Engineer: The binder covers a patch of helix and loop on a RidA family protein from Coriobacteriales, where small hydrophobic side chains lie among charged ones.

The target is: MYSIFTPDAPQPSGTFSQGASAARYVFVSGQLPIDPASGVLRDASIGVQTVQVIRNVEAVLADVGLGIDSVCKVTLFLTDLNDLEAVDEVCSERFEKPYPARSVVGVSALPHGASIQMECVACR

The starting nanobody is: QVQLVESGGGLAKPGGSLRLSCVATGTIYRIIIMGWYRQAPGKDRELVAEIFSSRHAHYADSVKGRFTISRDDAKNAVYLQMSDLKSEDTAVYYCNIFEGRRTARKKKFEEYWGQGTRVTVSS

The two are predicted to dock like this:
């Protein structure tokens, strides 16, 4: 098992890695909509924050030579489930068929006051 | 180079109306998100409204029922019709867009911001 690190995604601030590679699977830690350059949460807009979490997932995957098309499972954490339609609008610009398996979970809060967190598993 | 040209700001009385416009110029592939943000003196920038290519729109609670966002993809334009204006609406309003770009090797998002247009609501 190998830990993944890239300066192009938010720095981890705890007992976790940005991702991990194990056999043919790559596990991407839940990405918050933090701009990796500034270290600051993006504007409180579901559209903007969804763009940023996708960028952060892509950056982690790129470090191991993968793209969003290698994602086989997505878990979305939303503080407001009514946001799912907007999230899908943004995701439709990046994800193509065949779509990954997916779970969507409503939560009371996310770190830093984020509206969305995205966790992914990719397969080589 | 994409540039955003904002217009329509100015002075209004409480209960009045204004219409903000933002036109994106330059070589544009596809605009996926268009939005209006505002920043009042001493406050953080906040979302006012955003609209997706499907025409689905999302509004801040403080403006629901009073403001309407719309987009014209033929002109690469986004509009904010502001009605029943209140002093709390006084701010600099910023246009924001996200362009979906497809290159031979990858897809990416590009983000652009306008310079801002001032709206003042006072009696």
């Amino acid at each position: 098992m190998y830990s993944i690190f890239t300066p192009d995604a938010p720095q981890p601030s705890g007992t976790f890695s940005q991702g991990a590679s194990a056999a043919r699977y790559v596990f991407v830690s839940g990405q918050l909509p933090i701009d990796p350059a500034s270290g600051v949460l993006r504007d409180a807009s579901i559209g903007v924050q969804t763009v940023q979490v996708i960028r952060n997932v892509e950056a982690v995957l790129a470090d191991v030579g993968l793209g969003i098309d290698s994602v086989c499972k997505v878990t979305l954490f939303l503080t407001d489930l009514n946001d799912l339609e907007a999230v899908d609008e943004v995701c439709s610009e990046r994800f193509e068929k065949p779509y990954p398996a997916r779970s969507v979970v409503g939560v009371s809060a996310l770190p830093h006051g984020a509206s969305i967190q995205m966790e992914c598993v990719a397969c080589r | 180079q994409v540039q955003l040209v904002e217009s329509g700001g100015g002075l209004a009385k409480p209960g009045g109306s204004l219409r903000l416009s933002c036109v994106a110029t330059g070589t544009i592939y596809r605009i996926i998100i268009m939005g209006w943000y505002r920043q009042a003196p001493g406050k953080d920038r906040e979302l006012v409204a955003e609209i997706f290519s499907s025409r689905h729109a999302h509004y801040a609670d403080s403006v629901k029922g009073r403001f309407t966002i719309s987009r014209d993809d033929a002109k690469n334009a986004v509009y904010l019709q502001m009605s029943d204006l209140k002093s709390e609406d006084t701010a600099v309003y910023y246009c924001n867009i996200f362009e979906g770009r497809r290159t031979a090797r990858k897809k990416k998002f590009e983000e652009y911001w306008g310079q801002g247009t001032r709206v003042t609501v006072s009696s």

Analyst: Every structure and binding effect here is computed rather than measured. Numbering runs sequentially along each chain, not by an antibody scheme, and swaps are always in the binder. At the start, CDR1 and CDR2 lie along the helix bearing target Glu89 and Glu93, while CDR3 reaches target Val51 and Arg94.

Engineer: True or false: Ile33Phe, His56Arg and Phe98Asp would boost predicted affinity.

Analyst: False; it falls sharply, and the binder finds no reliable placement. Ile33 in CDR1 rests on target Gly47 and Val90, His56 in CDR2 on Glu85, and Phe98 in CDR3 on Val48 and Val51. A charge against those valines could be costly, but no swap is isolated.

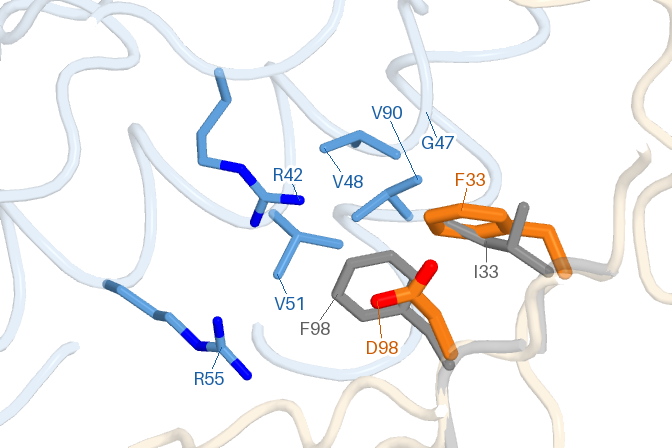
Ile33Phe and Phe98Asp laid onto the earlier pose near target Gly47, Val48, Val51 and Val90, with old side chains gray, new ones orange and target residues blue. The close-ups each come from a single predicted structure, whose polar contacts are dashed; the discussion ignores those that don't recur across predictions.

Engineer: Do Ile33Gly, Lys107His and Glu110Gly strengthen the modelled hold?

Analyst: No, it gets far weaker, with no trustworthy pose. Glycine removes the Ile33 side chain, and histidine probably cannot keep the salt bridge from CDR3's Lys107 to target Glu96. Glu110 only grazes target Arg55 to begin with.

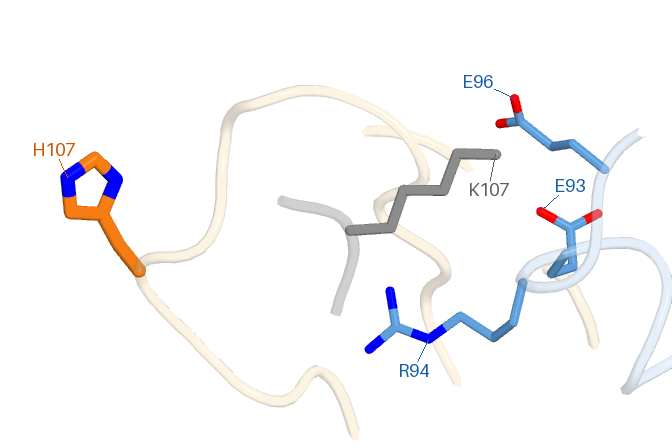
Lys107His laid onto the earlier pose near target Glu93, Arg94 and Glu96.

Engineer: Give a verdict on Phe52Leu with Ser53Arg: tighter, looser or the same?

Analyst: Tighter in the prediction, so this becomes the running best. In CDR2, Leu52 keeps the ring's contacts with target Ala86 and Glu89 but gives up Gly47 and Val90. Arg53 makes a backbone hydrogen bond to Glu89, which serine scarcely reaches. Binder Leu47 also replaces Tyr37 and Arg45 against target Asp43, so the gain may reflect a resettled interface.

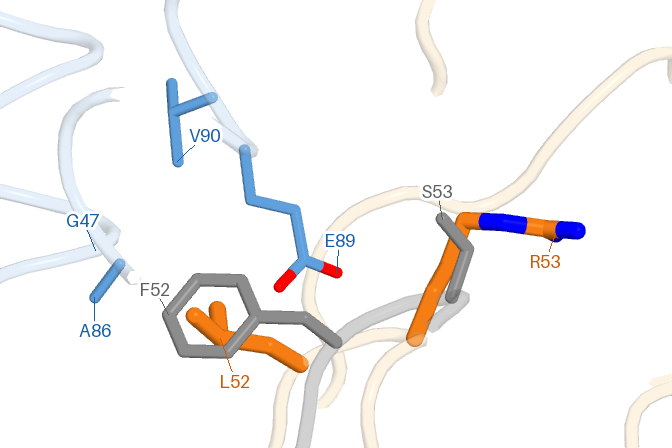
Phe52Leu and Ser53Arg with target Gly47, Ala86, Glu89 and Val90.

Engineer: True or false: adding Leu52Tyr, Phe98Trp and Arg102Glu would raise computed affinity.

Analyst: False; it drops a long way. Tyr52 adds a hydrogen bond to the backbone of target Gly47, but Trp98 loses target Arg42 while keeping the valines. In CDR3, Glu102 leaves target Glu93, which arginine touches. The larger rings may fit poorly, and the new acid may be repelled.

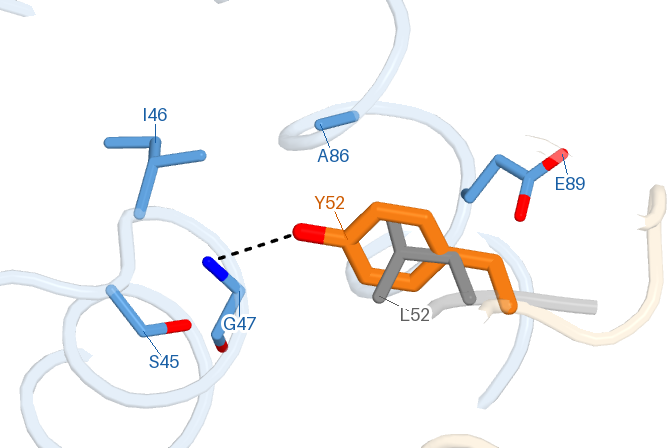
Leu52Tyr with target Gly47, Ala86 and Glu89.

Engineer: Do Ile32Leu, Ile33Leu and Arg102Ser tighten the predicted grip?

Analyst: No, it weakens. Leu32 touches target Val90 as well as Glu93, Leu33 keeps Gly47 and Val48, and Ser102 lets go of Glu93. Binder Leu47 loses target Asp43, but with other contacts gained, the cause is unclear.

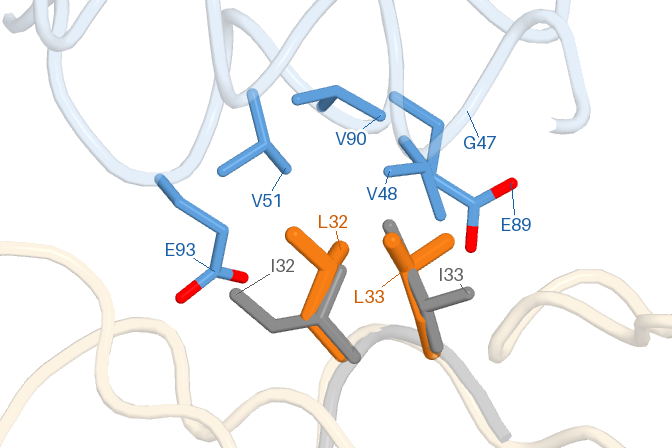
Ile32Leu and Ile33Leu with target Gly47, Val48, Val90 and Glu93.

Engineer: What is the verdict on Ser54Asn, Phe98Leu and Lys108Leu?

Analyst: Much looser by prediction, with no dependable pose. In the running best, binder Ser54 hydrogen-bonds to target Glu89 through both backbone and side chain, Phe98 meets target Arg42, Val48 and Val51, and Lys108 only brushes Arg94. Asparagine may disturb the serine's bonding, though the blame cannot be assigned.

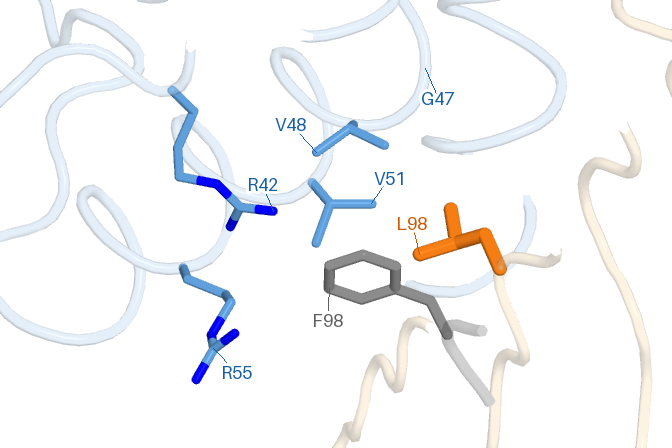
Phe98Leu with target Arg42, Val48 and Val51.

Engineer: True or false: Phe98Asp, Phe109Trp and Glu111Lys would improve expected affinity.

Analyst: False; it falls steeply, and the placement is uncertain. These CDR3 swaps put an acid by the target's valines, enlarge the ring lying against target Val51, Ile54 and Val90, and reverse the charge that pairs with target Arg42. Any of them could hurt.

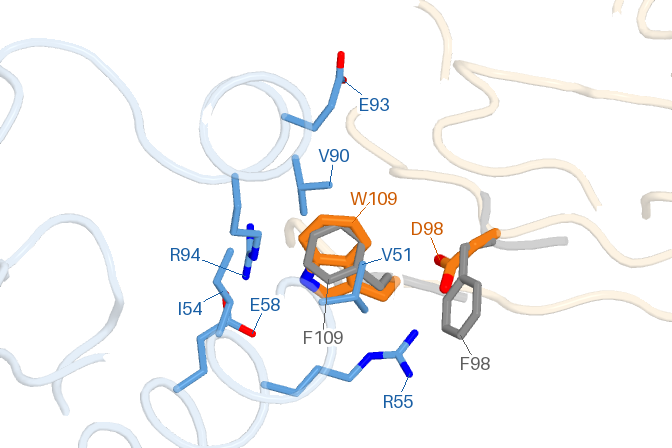
Phe109Trp and Phe98Asp with target Val51, Ile54, Arg55 and Val90.

Engineer: Do His56Ile, Phe98Ile and Lys108Ser strengthen binding?

Analyst: Yes, predicted binding strengthens, and all three join the running best. Ile56 settles against target Glu85 and Ala86, where histidine by now hardly reaches Glu85. Ile98 keeps only target Val51, and Ser108 stays marginal beside Arg94. Better nonpolar contact at 56 may contribute, and position 98 evidently does not need a ring.

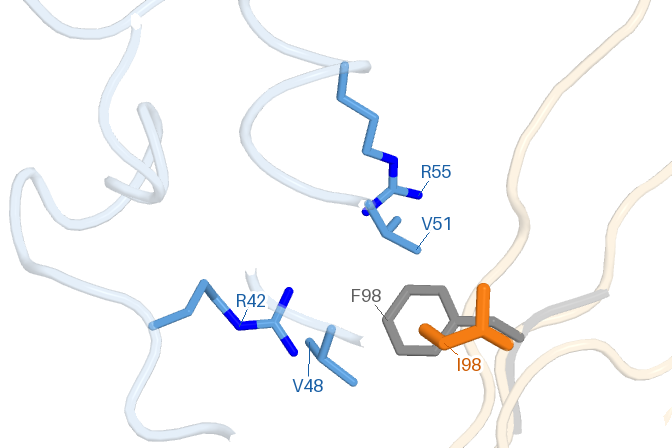
Phe98Ile with target Arg42, Val48, Val51 and Arg55.

Engineer: Tighter, looser or the same with Phe109Val and Glu110Gly?

Analyst: About the same in the model, so neither is kept. Phe109 spans target Val51, Ile54, Arg55, Val90, Glu93 and Arg94, whereas valine just skims Val51 and Arg94. Gly110 drops a faint contact with Arg55. Binder Lys107 gains contacts with target Ser92 and Glu93, which may compensate.

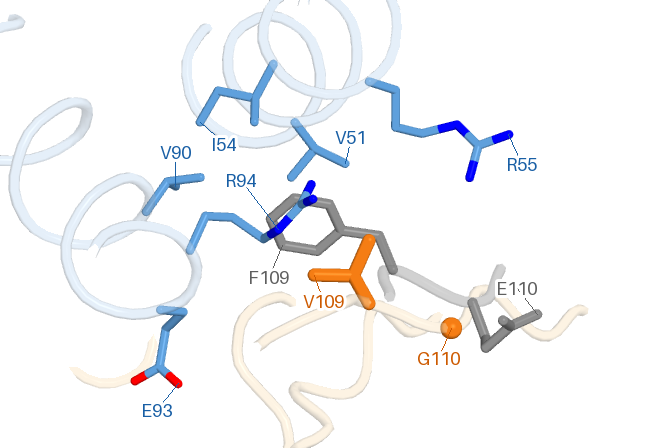
Phe109Val and Glu110Gly with target Val51, Ile54, Arg55 and Arg94.

Engineer: True or false: Leu52Tyr with Ile56Asp would lift predicted affinity.

Analyst: False; it goes down. Tyr52 again bonds to the backbone of target Gly47, while binder Glu50 loses its own bond there. Asp56 trades contact with target Glu85 and Ala86 for a negative charge close to Glu85, a likely source of repulsion.

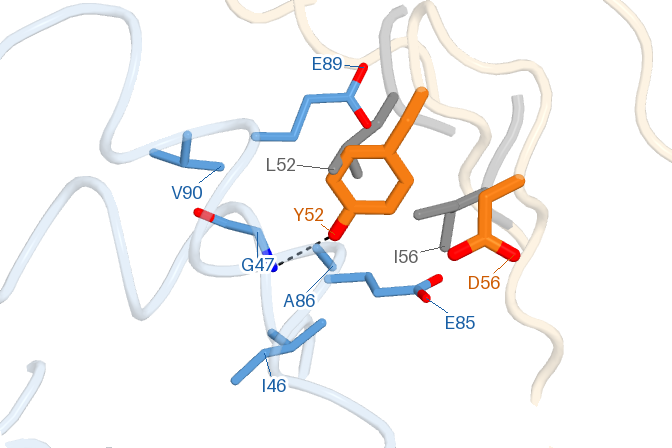
Leu52Tyr and Ile56Asp with target Gly47, Glu85, Ala86 and Glu89.

Engineer: Do Ile56Val and His58Asn firm up the hold?

Analyst: No, computed binding stays roughly where it is, and the running best stands. The shorter Val56 loses steady contact with the target. Asn58 in CDR2 gives up histidine's contact with target Ile46 but adds a hydrogen bond to Ser45, perhaps balancing the losses.

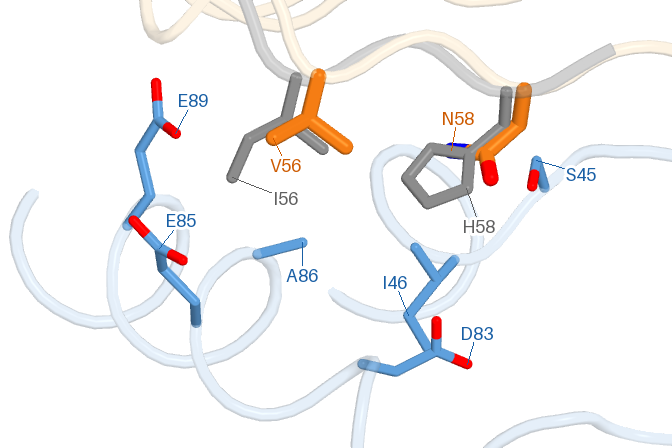
Ile56Val and His58Asn with target Ser45, Ile46, Glu85 and Ala86.

Engineer: Your verdict on Ser54His, Arg102Phe and Ser108Gly?

Analyst: Looser, as modelled. His54 keeps the backbone bond to target Glu89 but lacks serine's side-chain bond. Phe102 leans on target Glu93 and Arg94, where arginine has little contact, and Gly108 remains peripheral. Binder Lys107 loses both Arg94 and its salt bridge to target Glu96, so the new ring may be displacing a useful anchor.

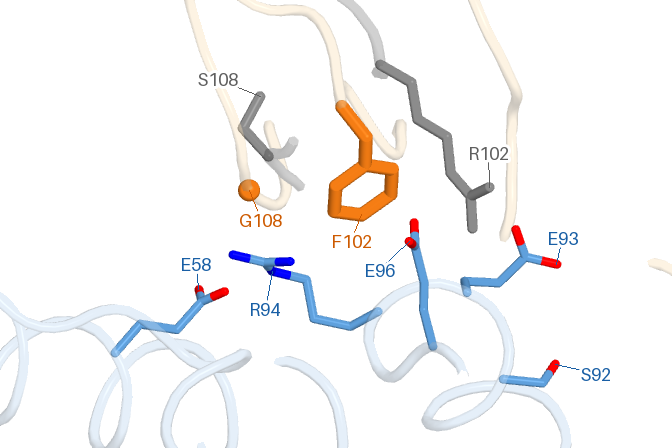
Arg102Phe and Ser108Gly with target Glu93, Arg94 and Glu96.

Engineer: True or false: Ile33Leu, Leu52Gln and Ile56Glu would increase affinity.

Analyst: False; predicted affinity falls heavily. Leu33 keeps the same partners, and Gln52 adds hydrogen bonds to target Ala86 and Glu89. Glu56, however, replaces isoleucine's nonpolar contact with another acid beside target Glu85. As with aspartate, repulsion is plausible, though the other swaps may share the cost.

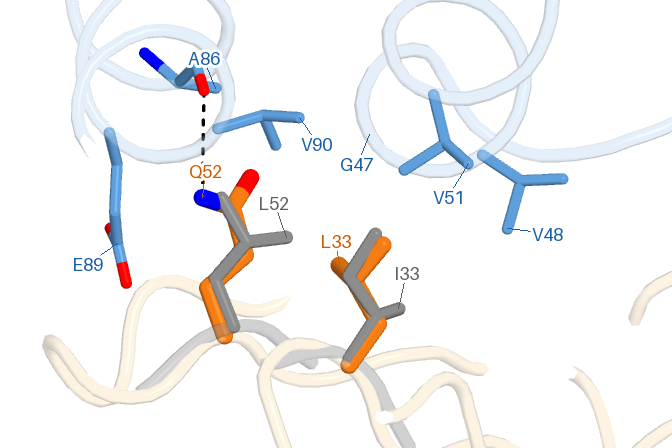
Leu52Gln and Ile33Leu with target Gly47, Val48, Ala86 and Glu89.

Engineer: Do Leu52Ile, Arg102Lys and Phe109Asp strengthen the computed binding?

Analyst: No, it becomes far weaker. Ile52 still meets target Ala86 and Glu89, and Lys102 is as marginal as arginine. Asp109 loses all the ring's contacts. Since valine is tolerated there with little contact, the trouble may be a charge facing the target's hydrophobic patch, or the reshaping at 52.

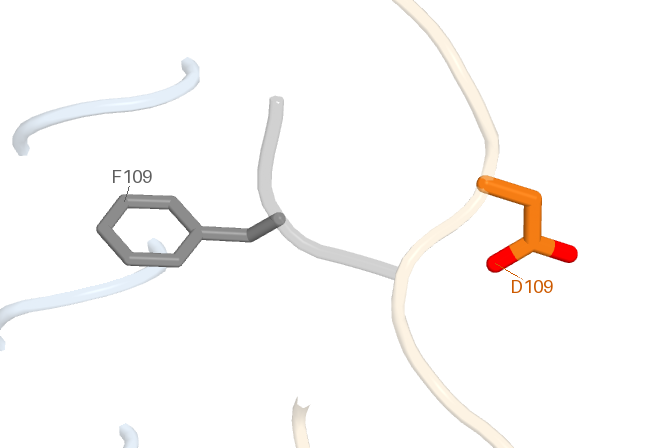
Phe109Asp, with the old binder laid onto the new pose and no target residue near enough to draw.

Engineer: Tighter, looser or the same for Glu50Leu, Leu52Ile and Arg102Asn?

Analyst: Far looser in the prediction. Glu50 in CDR2 accepts hydrogen bonds from the backbone of target Gly47 and Val48, which leucine's side chain cannot do; it merely touches Val48. Ile52 keeps its partners, and Asn102 has no lasting contact. The missing bonds are a likely cause, although Ile52 is again present.

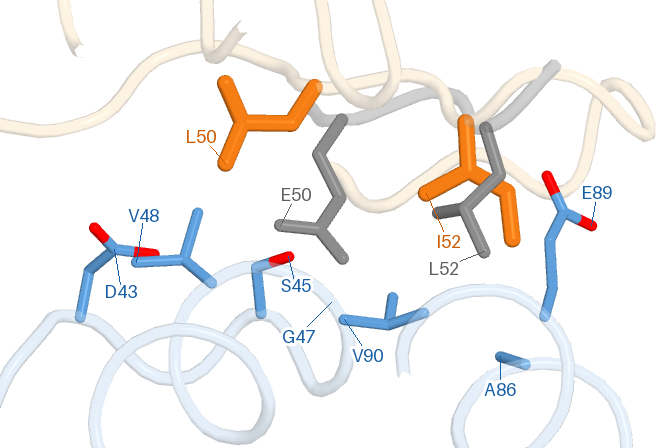
Glu50Leu and Leu52Ile with target Gly47, Val48, Ala86 and Glu89.

Engineer: True or false: Gly100Leu, Arg102Thr and Glu111Asp would boost modelled affinity.

Analyst: True, it goes up, making this the running best. Leu100 in CDR3 reaches target Glu93, where glycine makes no steady contact. Thr102 stays clear of the target, and the shorter Asp111 keeps the salt bridges to target Arg42 and Arg55. The added leucine contact may help, even as binder Phe109 withdraws from target Val90 and Glu93.

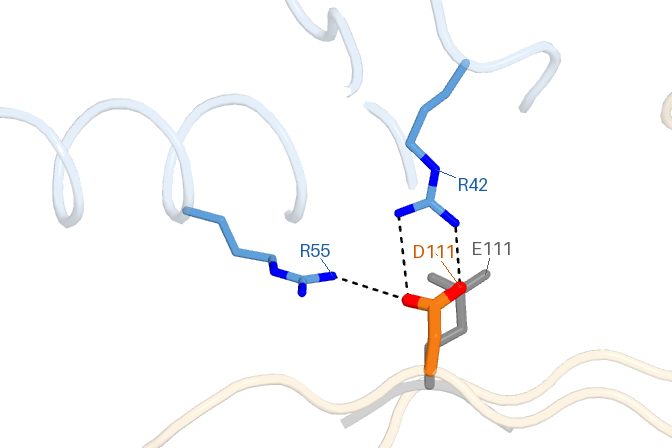
Glu111Asp with target Arg42 and Arg55.

Engineer: Do Leu52Arg, Phe109Tyr and Asp111Pro strengthen the hold?

Analyst: No, it is predicted to weaken greatly. Arg52 adds a salt bridge to target Glu89, and Tyr109 adds hydrogen bonds with target Arg55 and Val90. But uncharged Pro111 forfeits the salt bridges to Arg42 and Arg55 and may bend the backbone, which could outweigh those gains.

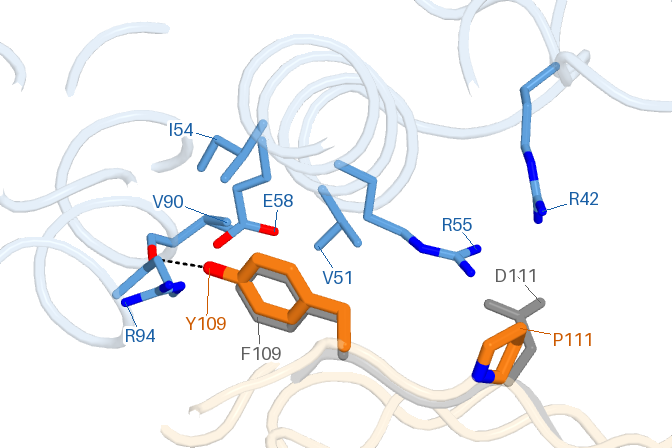
Phe109Tyr and Asp111Pro with target Arg42, Val51, Arg55 and Val90.

Engineer: Which design comes out best overall?

Analyst: The one carrying Phe52Leu, Ser53Arg, His56Ile, Phe98Ile, Gly100Leu, Arg102Thr, Lys108Ser and Glu111Asp. It is predicted to bind far better than the start, with a confidently modelled interface.

Its sequence is: QVQLVESGGGLAKPGGSLRLSCVATGTIYRIIIMGWYRQAPGKDRELVAEILRSRIAHYADSVKGRFTISRDDAKNAVYLQMSDLKSEDTAVYYCNIIELRTTARKKSFEDYWGQGTRVTVSS

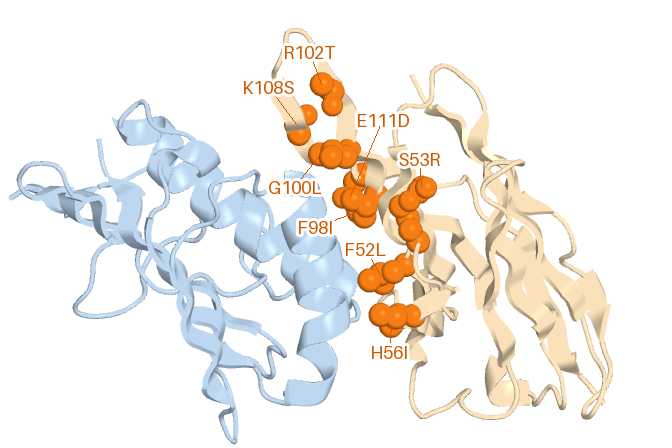
The whole final complex, with the target pale blue, the binder pale orange and side chains that differ from the start as orange spheres.

Engineer: What does this target want from a binder?

Analyst: The predictions favor aliphatic side chains at the centre: Ile33 and Ile98 against target Val48 and Val51, Leu52 and Ile56 around target Ala86, and Ile32 and Leu100 beside target Glu93. Phe109 covers target Val51 and Ile54, though valine is tolerated alongside Gly110.

They also favor matched polar partners. Binder Glu50 bonds to the target backbone around Gly47, and binder Arg53 and Ser54 hold target Glu89. Binder Arg30 and Lys107 pair with target Glu93 and Glu96, while an acid at 111 meets target Arg42 and Arg55.

They disfavor acids at binder positions 56, 98 and 109, and the loss of the acid at 50 or 111. Every variant that replaces Ile33 or Leu52 also fares worse, even those adding hydrogen bonds. Because swaps always come in groups, these preferences are inferences, and an extra contact alone does not promise tighter predicted binding.